A binder to this site on the DUF1871 domain-containing protein from Pseudomonadota had to meet a mixed chemical surface: loops that presented hydrophobic side chains and polar backbone groups, bordered by acidic residues. Substitutions in a nanobody were tested against this surface, each step starting from the best design so far. All structures and effects on binding were computed, and however reasonable they appear, none was measured.

Target sequence: MEENIKLIESLYKRISVILLNEWDPIGVQDFPEAFDEYDSYVAPLYKMLIDKKPLLDIFEYLVWAESEHMGLSTVDRQHTHLVAQKLKDLSG

Starting nanobody sequence: QLQLVESGGGLVQAGGSLRLSCTASGSTYLMGWFRQGPGKEREFVAYIRSRDGSTYYADSVKGRFTISRDNAKNTLYLQMNSLKSEDTAVYYCAALSRDRPRSKVWGKGTRVTVSS

The predicted pose of the binder on its target:
């Protein structure tokens, strides 16, 4: 129980760090109290990694989040694809 | 291209008040204020999110400064009360644009000088 909780928390933290430091599609890094901006995306991505979803699924989720959930008019697909790869690499 | 135009800077005595304005030419996710004092790095002051109006303040200005926005005029305000000499700085309006990812835009700045 305790060991499984620590493993989950470690992967959650690693995902959260990538989302803020590498993904950051809105650009909140300069706004220190906005560091939780992407927290709602961590659990869905965690599930995708545990379920061994392919890179394309992770990529399309991130594109959806940028365009539909955050409402950005354009998406830097090359950058987002690189972020999806970094996330996929967390699953081993 | 999103443009930001600040106004309202000036000379004010310590303990006084000043209101800064910043008019945006387009849609934003977030608007805020940064400042750079003499010989110092630029530092965060306050911001307001466009979607829900939530606000955040640097500890150094909490209780003295109030950020607000007039959506009809697309204008951001910073009401600065109980001003201190440490508040002397060039104040920059900043915004995160909704048009492109990671699109932070800066105004040219407005100077605030707090005299003793």
């Amino acid at each position: 129980m305790e060991e499984n909780i620590k493993l989950i928390e470690s992967l959650y933290k690693r995902i959260s760090v990538i989302l803020l430091n590498e993904w950051d599609p809105i650009g909140v890094q300069d706004f220190p109290e906005a560091f939780d901006e992407y927290d709602s995306y961590v659990a869905p991505l965690y599930k995708m990694l545990i379920d061994k979803k392919p890179l394309l699924d992770i990529f399309e989720y991130l594109v959806w989040a940028e365009s539909e959930h955050m409402g950005l008019s354009t998406v830097d697909r090359q950058h987002t694809h690189l972020v999806a790869q970094k996330l996929k690499d967390l699953s081993g | 291209q999103l443009q930001l135009v600040e106004s309202g800077g000036g000379l004010v005595q310590a303990g006084g008040s000043l209101r800064l304005s910043c008019t945006a030419s387009g849609s934003t996710y977030l608007m805020g204020w940064f400042r750079q004092g003499p010989g110092k790095e630029r530092e965060f002051v306050a911001y307001i999110r466009s979607r829900d109006g939530s606000t955040y303040y640097a500890d150094s200005v909490k209780g003295r400064f109030t950020i607000s926005r007039d959506n009809a005029k697309n204008t951001l305000y910073l009401q600065m009360n109980s001003l201190k000499s440490e508040d002397t700085a060039v104040y920059y309006c900043a915004a995160l644009s909704r048009d492109r990812p990671r699109s932070k835009v800066w105004g040219k700045g407005t100077r605030v000088t707090v005299s003793s």

Residues were numbered sequentially along each chain, not by an antibody scheme. In the starting model, binder Leu96 lay against a hydrophobic patch formed by target Ile26, Gly27, Val28 and Phe31. Binder Arg49 formed salt bridges with target Asp36 and Glu37, while binder Arg102 and Lys104 paired with target Asp76 and Asp30, respectively.

Step 1 combined leucine 96 to asparagine with arginine 100 to glutamate, and predicted affinity decreased sharply. Binder Leu96 had covered the hydrophobic patch, whereas Arg100 had only grazed target Leu72 and Thr74. The variant could not be placed reliably on the target, and this step alone could not separate the two effects.

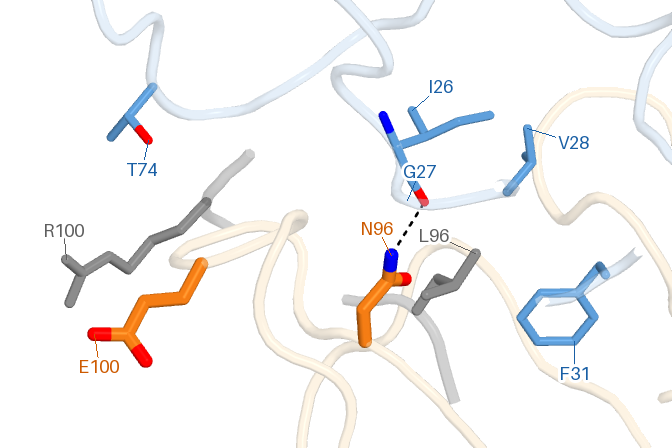
Leucine 96 to asparagine and arginine 100 to glutamate, with old side chains in gray, new ones in orange, and target Ile26, Gly27, Val28, Phe31 and Thr74 in blue. The close-ups each come from a single predicted structure, whose polar contacts are dashed; the discussion ignores those that don't recur across predictions.

Step 2 tested arginine 100 to glutamate alone, which left predicted affinity essentially unchanged. Glutamate, like arginine, made only marginal contact with target Leu72 and Thr74. Binder Arg102 exchanged its salt bridge with target Asp76 for a hydrogen bond to the Asp24 backbone. This tolerance of charge reversal implicated Asn96 in the first result. The starting design was retained.

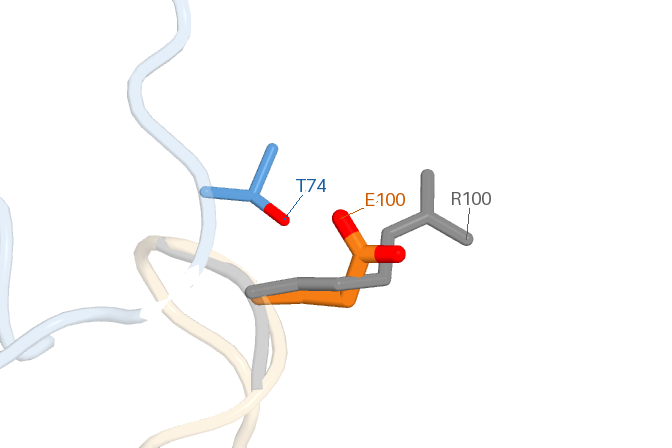
Arginine 100 to glutamate, beside target Thr74.

In step 3, tyrosine 29 to arginine with tyrosine 47 to methionine gave a comparable predicted binder. Binder Arg29 stayed against target Ile26 and added a hydrogen bond to the Met70 backbone. Binder Met47 kept contact with target Phe31 and Ala34 but, lacking a hydroxyl, lost the hydrogen bonds to the Glu33 and Ala34 backbone. Gains and losses may have cancelled, and neither substitution was kept.

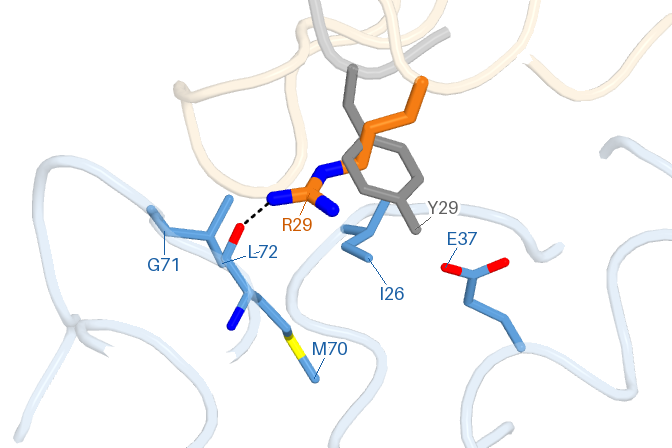
Tyrosine 29 to arginine, with target Ile26, Glu37, Met70, Gly71 and Leu72.

Arginine 51 to tyrosine, in step 4, was favored by the calculation. The arginine had made no persistent contact with the target, whereas binder Tyr51 formed a hydrogen bond to target Glu37. The rigid ring may have presented a donor to the carboxylate more effectively than the flexible arginine, despite the latter's complementary charge. Tyr51 was carried forward.

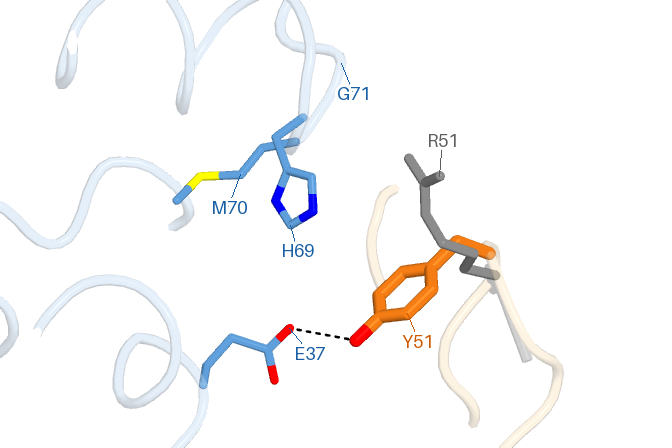
Arginine 51 to tyrosine, with target Glu37, His69, Met70 and Gly71.

Step 5 paired tyrosine 56 to methionine with arginine 102 to lysine and produced a much poorer predicted binder. Binder Met56 largely lost the contact with target Glu33. Binder Arg102 had hydrogen-bonded to the backbone of target Trp23 and Pro25 and rested against Pro25 and His79. Lysine instead lay against target Pro25 and Gly27, and its main-chain bond moved to Ile26. Binder Tyr47 and Tyr51 also lost their hydrogen bonds to the target. Charge alone may not have replaced the broad guanidinium group, although neither substitution was isolated. Both were discarded.

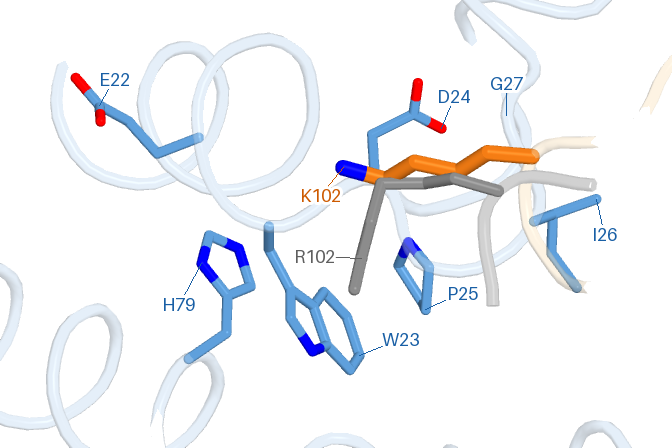
Arginine 102 to lysine, with target Glu22 through Gly27 and His79.

With arginine 100 to lysine in step 6, predicted affinity stayed about the same. Lysine remained at the fringe of target Leu72 and Thr74, consistent with a peripheral position. Binder Tyr47 lost its hydrogen bond to the target Ala34 backbone at no evident cost. Arg100 was kept.

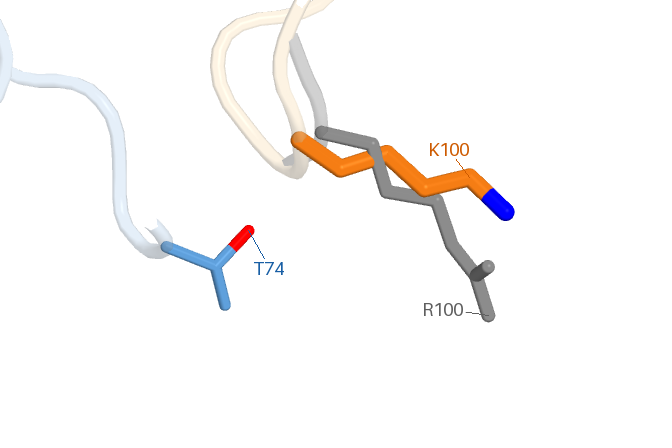
Arginine 100 to lysine, beside target Thr74.

Step 7, serine 97 to aspartate, was strongly disfavored by the calculation and was not adopted. The serine had scarcely reached target Leu72, and the variant gave no dependable bound structure, so contacts did not explain the result. A carboxylate may have disturbed the binder loop or been repelled by the acidic target.

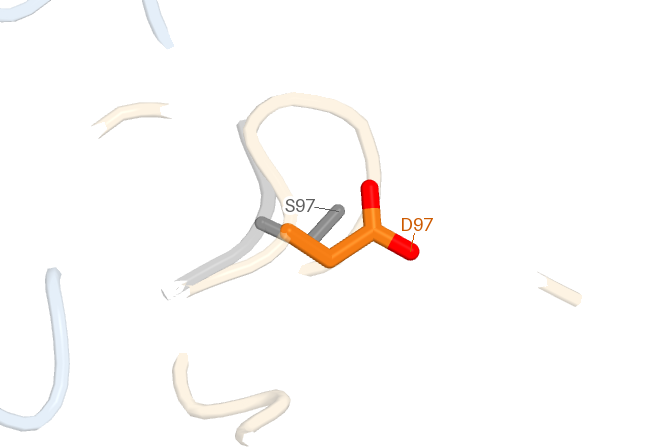
Serine 97 to aspartate, with no target residue near enough to be drawn.

Step 8 combined tyrosine 51 to arginine with leucine 96 to asparagine, and predicted affinity was far lower. The reversion removed the hydrogen bond to target Glu37, leaving only a glancing contact with His69. Binder Asn96 hydrogen-bonded to the backbone of target Ile26 and Gly27 but no longer reached Val28 or Phe31. Together with the first two steps, this suggested that polar bonds did not compensate for uncovering the hydrophobic patch. Tyr51 and Leu96 were retained.

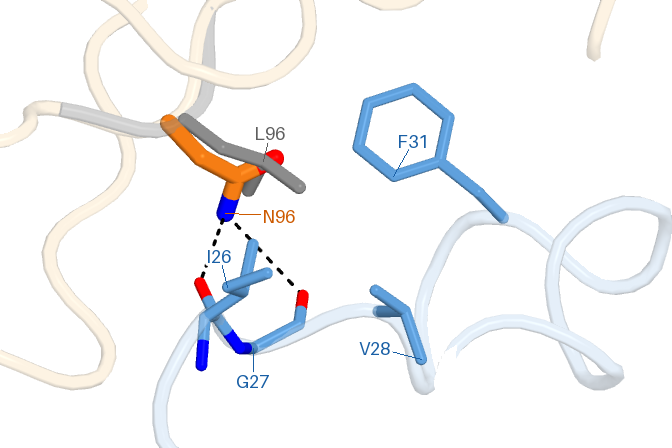
Leucine 96 to asparagine, with target Ile26, Gly27, Val28 and Phe31.

After lysine 104 to alanine in step 9, predicted affinity decreased. Alanine touched target Phe31 but could not form the salt bridge with Asp30, and binder Tyr47 lost its contact with target Phe31 and its bond to the Ala34 backbone. These losses probably outweighed a new hydrogen bond between binder Arg102 and target His79. The lysine stayed.

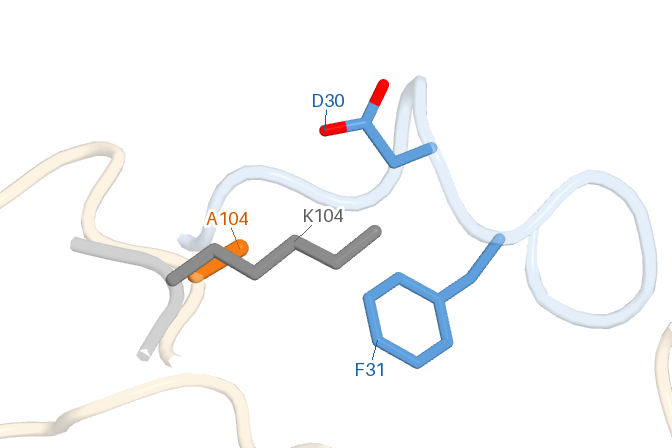
Lysine 104 to alanine, with target Asp30 and Phe31.

In step 10, arginine 49 to tyrosine together with arginine 102 to phenylalanine yielded a far poorer predicted binder, which was set aside. No reliable complex emerged. The aromatic replacements could not reproduce the salt bridge from binder Arg49 to target Glu37 or the hydrogen bond from binder Arg102 to the target Trp23 backbone. Either loss could have contributed.

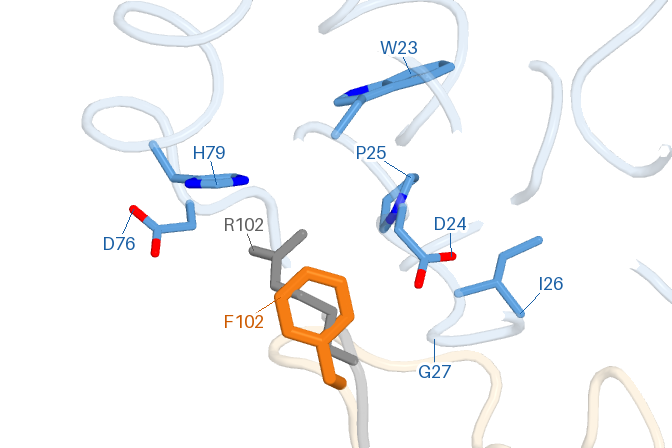
Arginine 102 to phenylalanine, with target Trp23 through Gly27, Asp76 and His79.

Leucine 96 to tyrosine, in step 11, greatly decreased predicted affinity and was rejected. The variant had no trustworthy binding geometry. Where leucine had fitted against target Ile26, Gly27, Val28 and Phe31, tyrosine may have buried a hydroxyl without a partner or been too long for the available space.

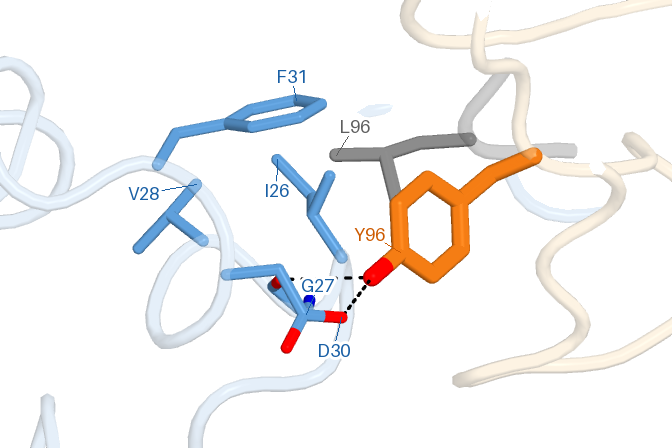
Leucine 96 to tyrosine, with target Ile26, Gly27, Val28, Asp30 and Phe31.

Step 12 introduced tyrosine 29 to histidine and arginine 102 to valine, a pair that the calculation strongly disfavored. In the best design so far, binder Tyr29 lay against target Ile26, Glu37 and Met70 and hydrogen-bonded to Glu37, while binder Arg102 reached target Trp23 and His79. The shorter replacements may have failed to span these distances, but their placement was too uncertain to tell. Neither was kept.

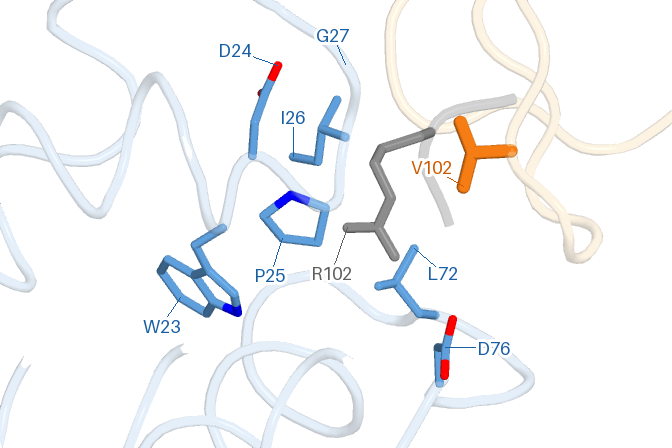
Arginine 102 to valine, with target Trp23 through Gly27, Leu72 and Asp76.

For aspartate 99 to threonine, in step 13, predicted affinity was much lower. The binder backbone at this position still hydrogen-bonded to target Thr74. The only bond lost, from binder Tyr47 to target Ala34, had been dispensable in step 6, so the contacts did not account for the decrease. Asp99, which may have helped to shape the binder loop, was retained.

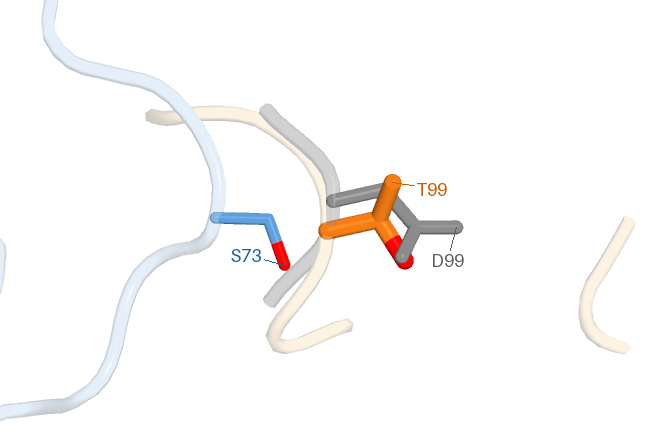
Aspartate 99 to threonine, beside target Ser73.

Step 14, arginine 100 to tyrosine, gave a poorer predicted binder. The ring lay more closely against target Thr74 than arginine had, and binder Asp99 and Arg102 also gained contacts, which left the decrease unexplained. Because glutamate and lysine had been tolerated, this position may have suited flexible, charged side chains better than a ring. The substitution was dropped.

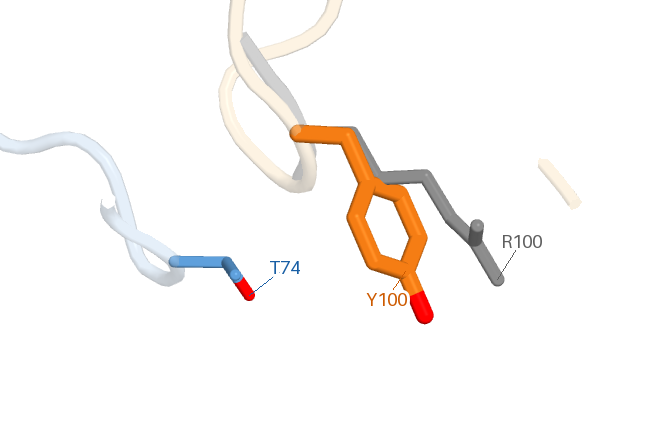
Arginine 100 to tyrosine, beside target Thr74.

Step 15 combined leucine 30 to methionine with leucine 96 to phenylalanine, and predicted affinity increased. Binder Phe96 covered target Ile26, Gly27, Val28 and Phe31, as leucine had. Binder Leu30 had rested on target Phe31, whereas Met30 only brushed Phe31, Ala34 and Glu37. Binder Phe44 gained contact with target Phe31, as did binder Arg98 with target Gly71 and Leu72. The polar links from binder Tyr47, Tyr51 and Lys104 to target Ala34, Glu37 and Asp30, respectively, were lost. A larger nonpolar ring without tyrosine's hydroxyl may have matched the patch better, perhaps with flexible Met30 making room, but neither substitution could be credited alone. Both were carried forward.

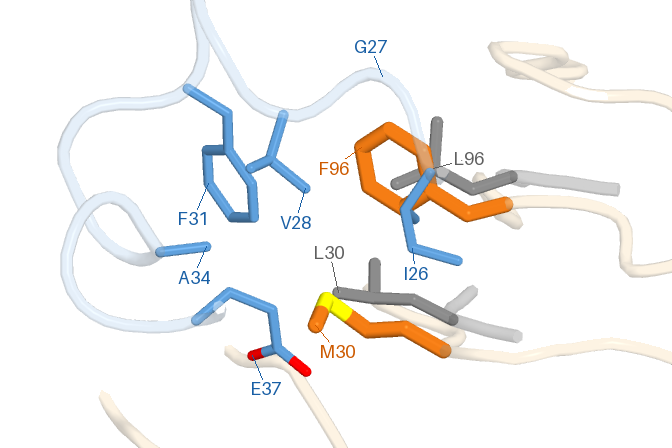
Leucine 96 to phenylalanine and leucine 30 to methionine, with target Ile26, Gly27, Val28, Phe31, Ala34 and Glu37.

Methionine 30 to glutamine, in step 16, was heavily disfavored by the calculation. The variant could not be positioned with confidence, and methionine's light contacts did not explain so large an effect. Since leucine and methionine had both been accommodated, a polar amide may have disrupted nonpolar packing within the binder or around target Phe31. Met30 was retained.

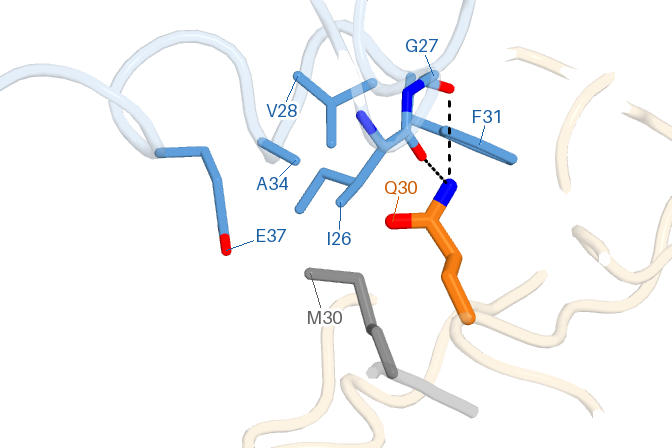
Methionine 30 to glutamine, with target Ile26, Gly27, Val28, Phe31, Ala34 and Glu37.

The best design overall carried leucine 30 to methionine, arginine 51 to tyrosine and leucine 96 to phenylalanine. It was a far better predicted binder than the starting nanobody, although its interface was modelled with only moderate confidence.

Final nanobody sequence: QLQLVESGGGLVQAGGSLRLSCTASGSTYMMGWFRQGPGKEREFVAYIRSYDGSTYYADSVKGRFTISRDNAKNTLYLQMNSLKSEDTAVYYCAAFSRDRPRSKVWGKGTRVTVSS

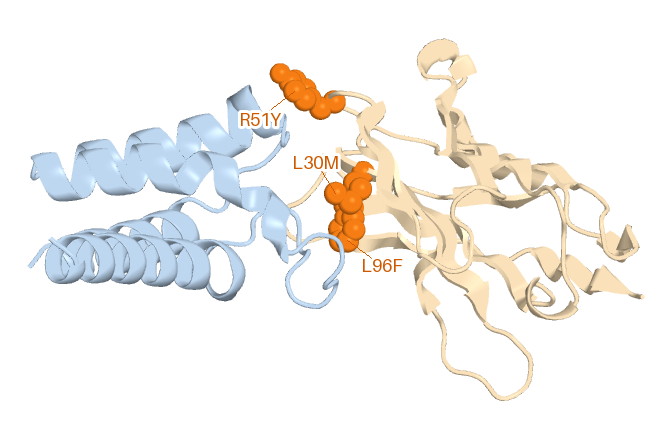
The final complex, with the target in pale blue, the binder in pale orange and side chains that differ from the start as orange spheres.

Taken together, the predictions favored a nonpolar center over target Ile26, Gly27, Val28 and Phe31. Leucines at binder positions 30 and 96 were accommodated, and Met30 with Phe96 was preferred. Tyrosine was favored over arginine at binder position 51, although its hydrogen bond to target Glu37 did not persist in the final model. Likewise, lysine was favored over alanine at 104, although its salt bridge was later lost.

Around this center, the favored designs kept binder Tyr29 and Arg49 against target Glu37, and binder Arg102 along the backbone of target Trp23 to Pro25. Support for these positions came only from contacts and paired substitutions. Binder position 100 accepted flexible side chains of either charge. The predictions argued against glutamine at binder position 30, asparagine or tyrosine at 96, aspartate in place of Ser97, threonine in place of Asp99 and, less strongly, tyrosine at 100.